The surface that this nanobody covers is a patch of strands and loops on its target, a CHRD domain-containing protein from Pseudomonadota. The strands present histidines among nonpolar side chains, while the loops offer exposed backbone and a lysine. Every structure and outcome here is a computer prediction, with no experiment to confirm it.

The target sequence, which may be one domain of the protein: MPPVQTLAVGSGTIDVAADGTVSGSVKTTGVDGMAAHIHHGAAGANGPVIIPLTKGDAGTWSVPAGAKLTPEQMKAYQAGELYVNVHSAANKGGEVRAQLKP

The starting nanobody: QVQLVESGGSLVQPGGSLRLSCAASGRTDLIYNVGWFRQAPGKEREFVAAIYLVFDDTNYADSAKGRFTLSRDNTKNTVYLQMNSLKPDDTAVYYCAAGSLSDDLSRPSEYYYWGQGTQVTVSS

Co-folded model of the target and the binder:
């Protein structure tokens, strides 16, 4: 299966395999992140959480084991309509955001 | 998926009190805000009150301030809206809604899960 496009947010990558399996992590610096997620939404738009990320050490947020996109979410990914977002108390709607690139 | 079920709507006299409940089930790990909206016949849905679940931080519409209070019971995945000093203008169907973390809790477009509604009637 060909490798799926990676996305860097701060430092790190999120990988989406052809079968919908999601893996990877992101790390932010200078951000007091309180939650991080993958969301369904086009660039410039907000959307629902689809995968909550697991908080690790030192600003790291990891995709939980077993995370997988549904067929509908895979279509959204291929259309550039998934994004990763790190939320903070100062910016509850999100402080660091990037669209996942297929 | 997330399901939201409102309860507690009733007929009350002006000046009375009601407590509405919004019980969440399913993928409750996907919701981070809970809001209450209401809609009277022939009117647009309007914001009433909302809470950021992680912060316990609340927002109230001007029409609700001082009269309505949000609270929650995390053990039951339930948010409550305590409504005091009810007025005939509070008559509406009250909807519970849930969404992700948002900068503006008053916008219905930031809520992705909606309940069926519970009728509140305040008779003059």
């Amino acid at each position: 299966m060909p490798p799926v496009q990676t996305l860097a947010v701060g430092s790190g990558t999120i990988d989406v395999a052809a079968d919908g399996t999601v893996s990877g992590s992101v790390k932010t610096t200078g951000v007091d992140g309180m939650a991080a997620h993958i969301h369904h939404g086009a660039a410039g738009a907000n959307g629902p959480v689809i995968i909550p990320l697991t908080k690790g050490d030192a600003g790291t947020w990891s995709v939980p084991a077993g995370a997988k996109l549904t067929p509908e979410q895979m279509k959204a990914y291929q259309a550039g309509e998934l994004y990763v977002n790190v939320h903070s108390a100062a910016n509850k709607g999100g402080e660091v955001r990037a669209q996942l690139k297929p | 998926q997330v399901q939201l079920v409102e309860s507690g709507g009733s007929l009350v006299q002006p000046g009375g009190s009601l407590r509405l409940s919004c019980a969440a089930s399913g993928r409750t790990d996907l919701i981070y805000n809970v809001g209450w909206f209401r809609q009277a016949p022939g009117k647009e849905r309007e914001f009433v009150a909302a809470i950021y679940l992680v912060f316990d931080d609340t927002n109230y519409a001007d029409s609700a301030k001082g009269r309505f209070t949000l609270s929650r019971d995390n053990t039951k995945n339930t948010v409550y809206l305590q409504m005091n000093s009810l007025k005939p203008d509070d008559t509406a169907v009250y909807y519970c809604a849930a969404g992700s973390l948002s900068d503006d809790l008053s916008r219905p477009s930031e809520y992705y899960y909606w309940g069926q509604g519970t009728q509140v009637t305040v008779s003059s």

Residues are numbered sequentially along each chain, rather than by an antibody scheme. All mutations are in the nanobody, whose binding loops are CDR1, CDR2 and CDR3. Each design is made from the template, meaning the best design so far, and compared with it. The starting nanobody is the first template.

Would D103S, in CDR3, be predicted to help or hurt the interaction with the target? Hurt. The binder's D103 forms hydrogen bonds with the backbone of the target's K92 and G93, whereas serine only grazes G93. A carboxylate is a good acceptor for the backbone NH groups of a loop, and the shorter, neutral serine probably cannot take over that job. The template keeps D103.

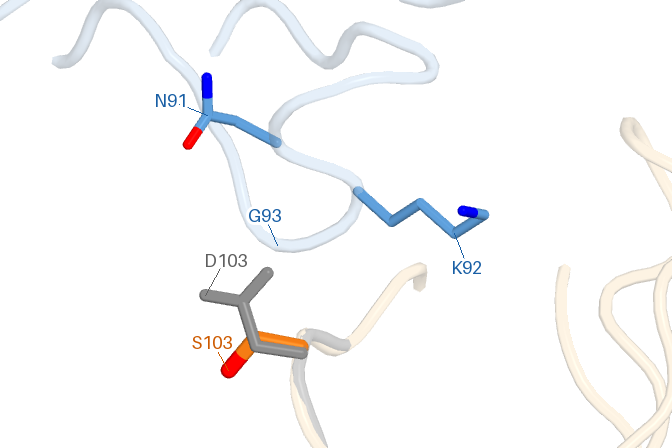
D103S beside the target's N91, K92 and G93, with the old side chain in gray, the new one in orange and target residues in blue. In every panel, a dashed line is a polar contact in that particular model; a bond that most other predictions lack is treated as absent in the text.

Is the Y52I variant, altered in CDR2, predicted to bind the target more strongly? No, it appears to bind more weakly. Tyrosine and isoleucine both rest against the target's K92, so the partner is unchanged. Lysine has a long hydrocarbon stem, and a short, branched side chain may cover it less well than one with more reach. The mutation is dropped.

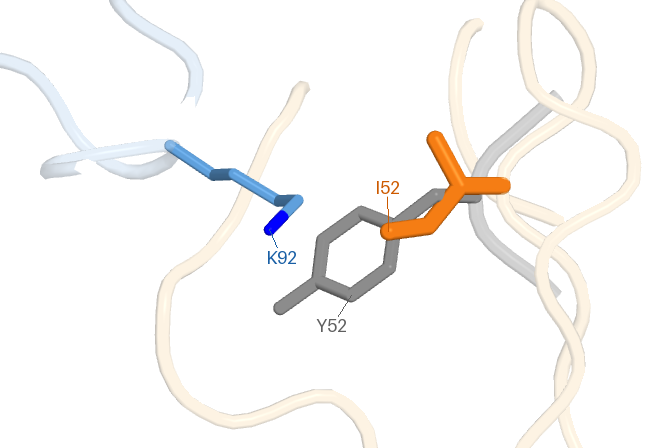
The Y52I mutation next to the target's K92.

Is predicted binding better after Y112H in CDR3, or not? No, it is worse. The binder's Y112 lies against the target's G47 and P48 and makes a hydrogen bond to the G47 backbone. Histidine keeps both packing contacts but loses the bond, plausibly because its smaller ring cannot place a polar group where tyrosine does. Y112 stays.

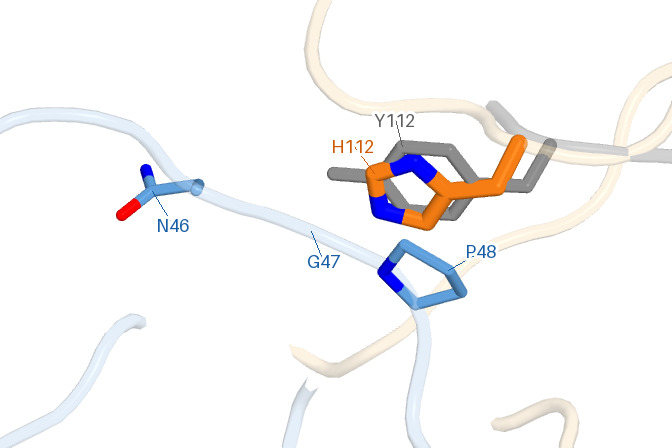
Y112H with the target's N46, G47 and P48.

Would R27H, in CDR1, help or hurt the modelled interaction? It would hurt. Arginine only brushes the target's P52, and histidine makes no lasting contact with the target. So light a touch hardly explains the result, though arginine's length or charge may matter at this edge of the interface. The template is unchanged.

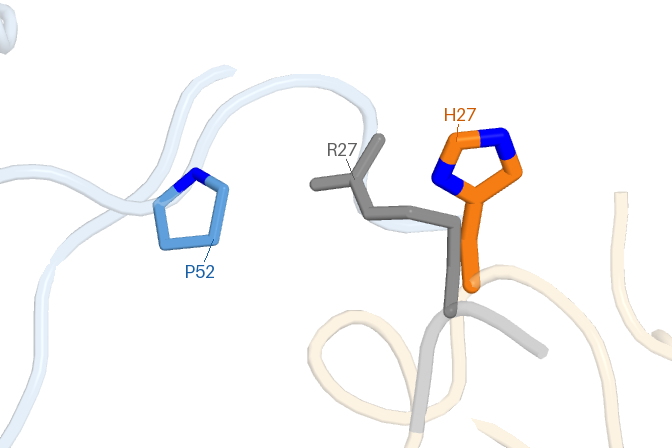
R27H near the target's P52.

Is the L30F variant, also changed in CDR1, expected to bind more strongly? No, it appears to bind far more weakly. The binder's L30 nestles against the target's V49 and P52, a nonpolar spot well suited to leucine. With phenylalanine, the complex cannot be modelled with confidence, so there are no new contacts to trust. A broad, rigid ring may simply not fit here, and leucine is retained.

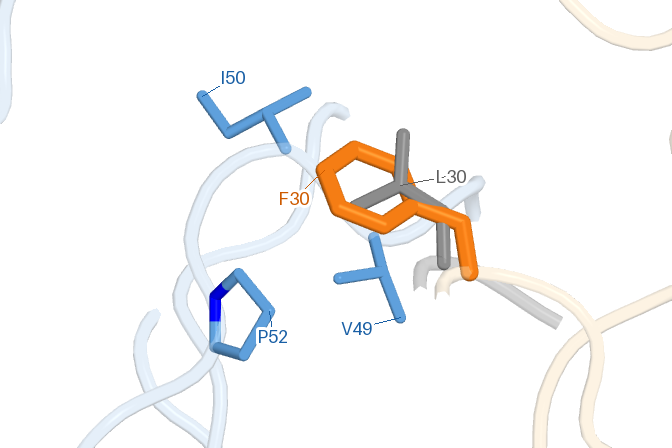
L30F alongside the target's V49, I50 and P52.

Is computed binding better after R27F, or not? It is worse. Like histidine, phenylalanine gives up arginine's faint contact with the target's P52 and finds no stable partner instead. Both rings fare worse than the long, flexible, charged original, although the contacts do not reveal which property counts. R27 remains.

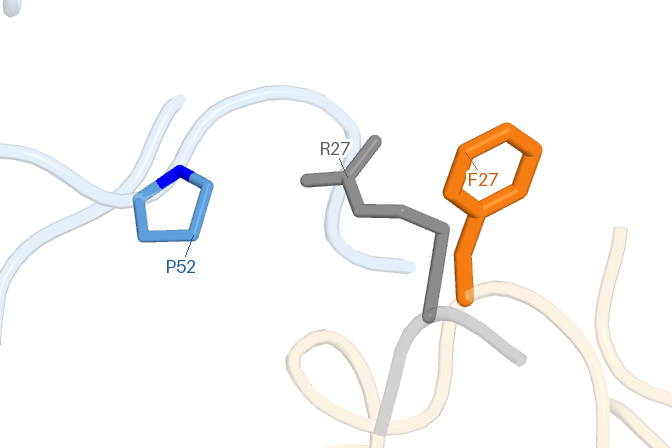
R27F with the target's P52 nearby.

Would V54P, in CDR2, be expected to help or hurt? Hurt. Valine lightly touches the target's M34, while proline has no consistent contact with the target. The neighboring binder residue F55 also loses its contact with the target's A89. Proline restricts the backbone, so it may reshape the loop and shift that neighbor. The template keeps V54.

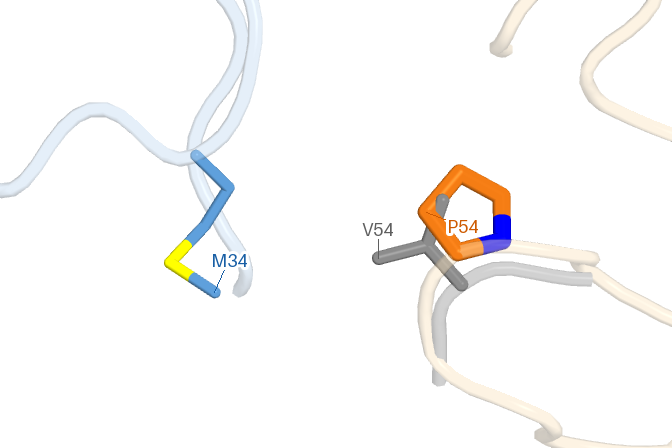
V54P near the target's M34.

Is the L30Y variant predicted to bind more strongly? No, it appears to bind much more weakly. Leucine's fit against the target's V49 and P52 gives way to a complex whose arrangement is uncertain. Tyrosine resembles phenylalanine with an added hydroxyl, and their shared outcome suggests that the bulky ring is the difficulty. The mutation is set aside.

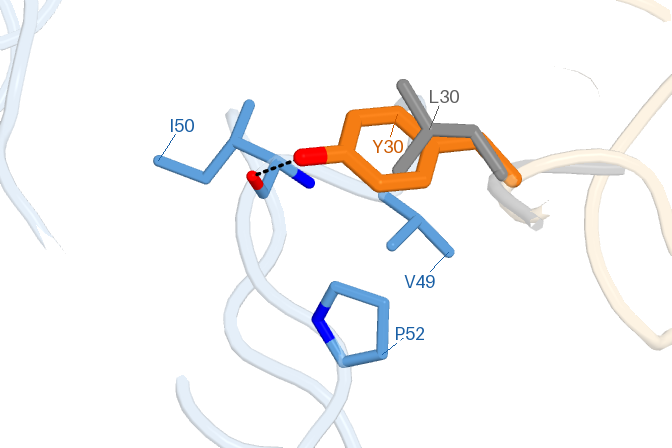
L30Y beside the target's V49, I50 and P52.

Is predicted binding better after Y113R in CDR3, or not? No, it is far worse. The binder's Y113 only skims the target's P48, yet with arginine there the prediction offers no reliable placement for the nanobody. The lost contact seems too small to account for this. The tyrosine may instead support CDR3, including its neighbor Y112, and it stays in the template.

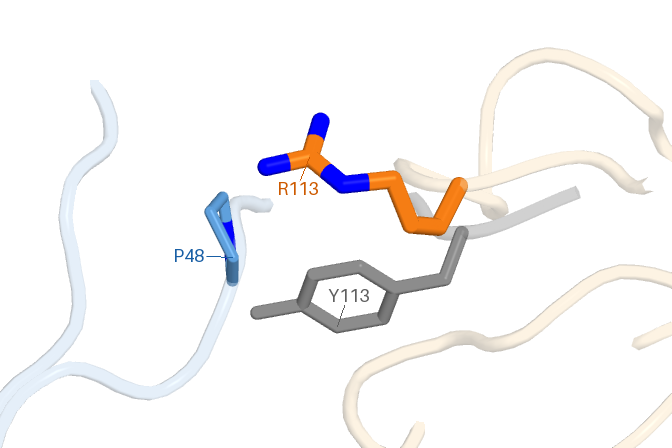
Y113R next to the target's P48.

Would Y52R help or hurt the predicted interaction? Help. Arginine lies against the target's K92, as tyrosine does, and brings its positive charge close to the lysine's. Like charges ordinarily repel, so the contacts do not readily explain the gain. One reading, which also fits the isoleucine result, is that reach matters here: a long side chain can run along the lysine's stem. Y52R joins the template.

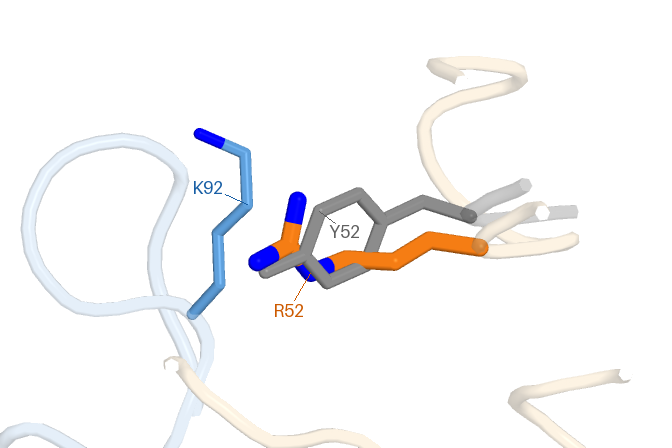
Y52R alongside the target's K92.

Is the S100A variant, altered in CDR3, predicted to bind more strongly? Yes, it appears to. Serine and alanine both make only glancing contact with the target's H39, G47 and V49, so no new partner accounts for the change. Removing a hydroxyl may help in a confined, partly nonpolar spot, where a polar group would give up water for little in return. S100A is carried forward with Y52R.

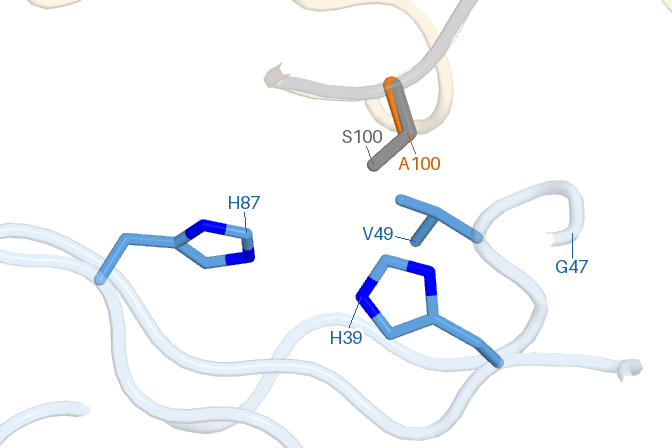
S100A among the target's H39, G47, V49 and H87.

Is modelled binding better after N33I in CDR1, or not? Better, yes. Neither asparagine nor isoleucine stays in contact with the target, but the interface shifts elsewhere. The binder's D57 now rests against the target's K92, and the binder's Y32 loses its hydrogen bond to the target's H37. The benefit is presumably indirect, perhaps from a change in how the loops settle together. The template now carries Y52R, S100A and N33I.

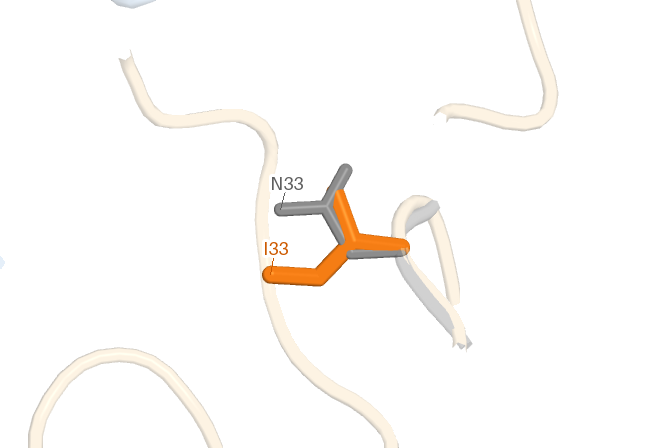
The N33I mutation, with no target residue close enough to be drawn.

Would L30Y be predicted to help or hurt in this updated template? It would hurt greatly. Leucine by now meets the target's I50 as well as V49 and P52, and tyrosine again leaves the binding arrangement unresolved. The same outcome in a different template strengthens the inference that this spot suits an aliphatic side chain better than an aromatic one. L30 is kept.

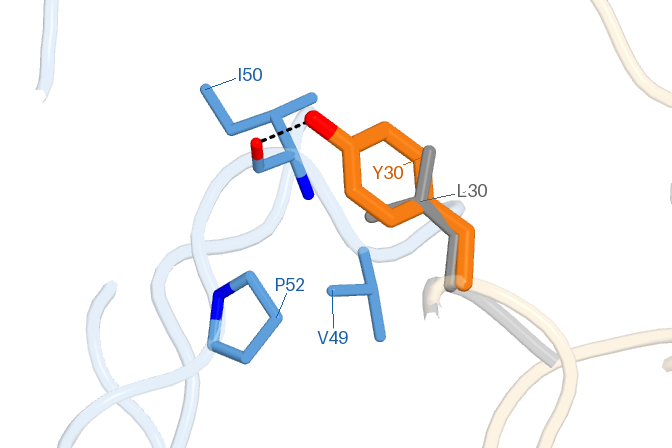
L30Y in the updated template, with the target's V49, I50 and P52.

Is the Y113I variant expected to bind more strongly? No, it appears to bind far more weakly. Tyrosine sits at the fringe of the target's P48 and V49, and isoleucine yields no dependable model of the complex. A nonpolar replacement thus fares as poorly as a charged one. This points to a need for tyrosine's ring or hydroxyl, perhaps to shape CDR3, though its slight contacts cannot settle the matter. Y113 stays.

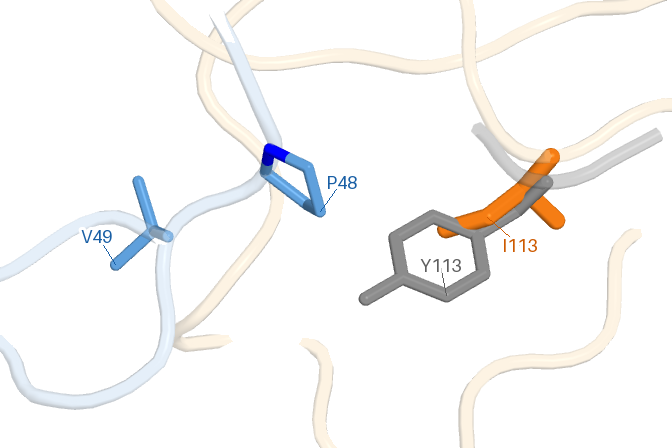
Y113I near the target's P48 and V49.

Is predicted binding better after F55D in CDR2, or not? No, it is much worse. The binder's F55 spreads across the target's M34, S88, A89 and K92, while aspartate manages only a faint touch on K92. Elsewhere, the binder's D57 loses contact with that lysine, and its E110 loses a hydrogen bond to the target's N46.

There are gains too: the binder's Y32 bonds to the target's H37, its L101 meets K92, and its D103 bonds to the K92 backbone. These do not make up the difference. A negative charge near a lysine may look attractive, but the broad nonpolar cover of the ring seems to be worth far more. F55 is retained.

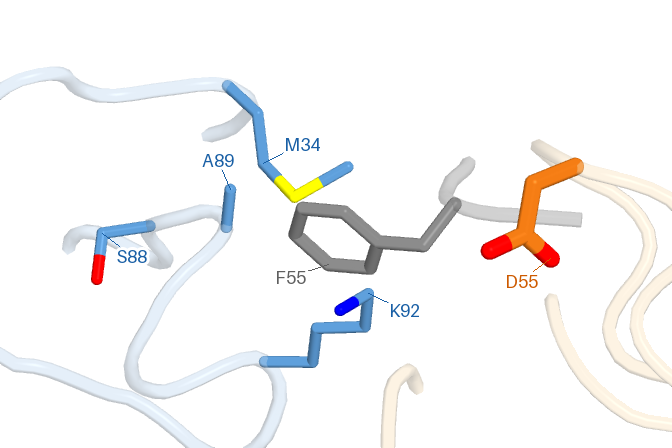
F55D with the target's M34, S88, A89 and K92.

Would Y32H, in CDR1, help or hurt the computed interaction? It would hurt a great deal. Tyrosine leans against the target's H37 and V49. Histidine keeps both contacts and adds a hydrogen bond to H37, so the contacts alone do not explain the loss. The larger, less polar tyrosine ring may fill the space better. Recall that N33I improves the prediction while losing a bond between these same positions, which suggests that fit matters more here than the bond. The template keeps Y32.

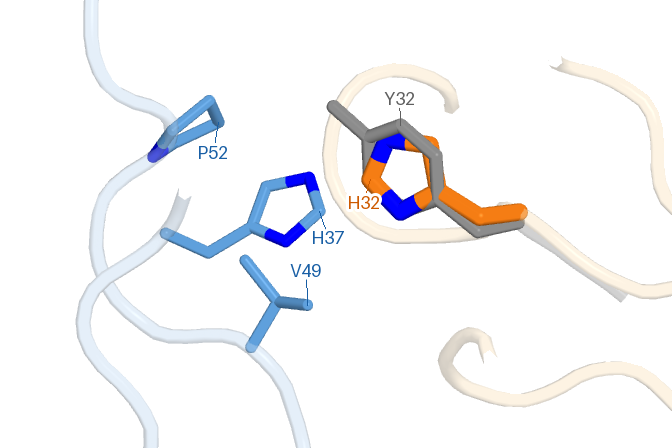
Y32H beside the target's H37, V49 and P52.

The best design overall combines N33I, Y52R and S100A. It is predicted to bind far better than the starting nanobody, and its interface is modelled with confidence.

Its sequence: QVQLVESGGSLVQPGGSLRLSCAASGRTDLIYIVGWFRQAPGKEREFVAAIRLVFDDTNYADSAKGRFTLSRDNTKNTVYLQMNSLKPDDTAVYYCAAGALSDDLSRPSEYYYWGQGTQVTVSS

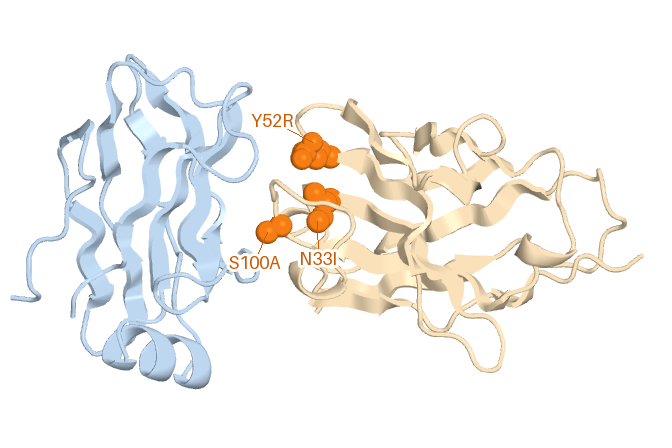
The whole final complex, with the target in pale blue, the binder in pale orange and the side chains that differ from the start as orange spheres.

For this target, the predictions favor well-fitted nonpolar contacts at three binder positions: leucine at 30 against the target's V49, I50 and P52, tyrosine at 32 against H37 and V49, and phenylalanine at 55 across M34, S88, A89 and K92. They also favor side chains that can bond to the backbone of the target's loops, namely aspartate at 103 for G93 and tyrosine at 112 for G47. The binder's L101 on the target's H87, E110 bonded to N46, and D57 against K92 complete the interface, although these positions are never varied.

Around those contacts, the predictions prefer a long arginine at binder position 52, a small alanine at 100 and an isoleucine at 33, with R27, V54 and Y113 left in place. They argue most strongly against aromatic rings at 30, histidine at 32, aspartate at 55 and replacing the tyrosine at 113. Proline at 54 and shorter side chains at 27, 52, 103 and 112 also fare worse. On this surface, the predictions seem to favor a good fit over an extra hydrogen bond or a promising pair of charges.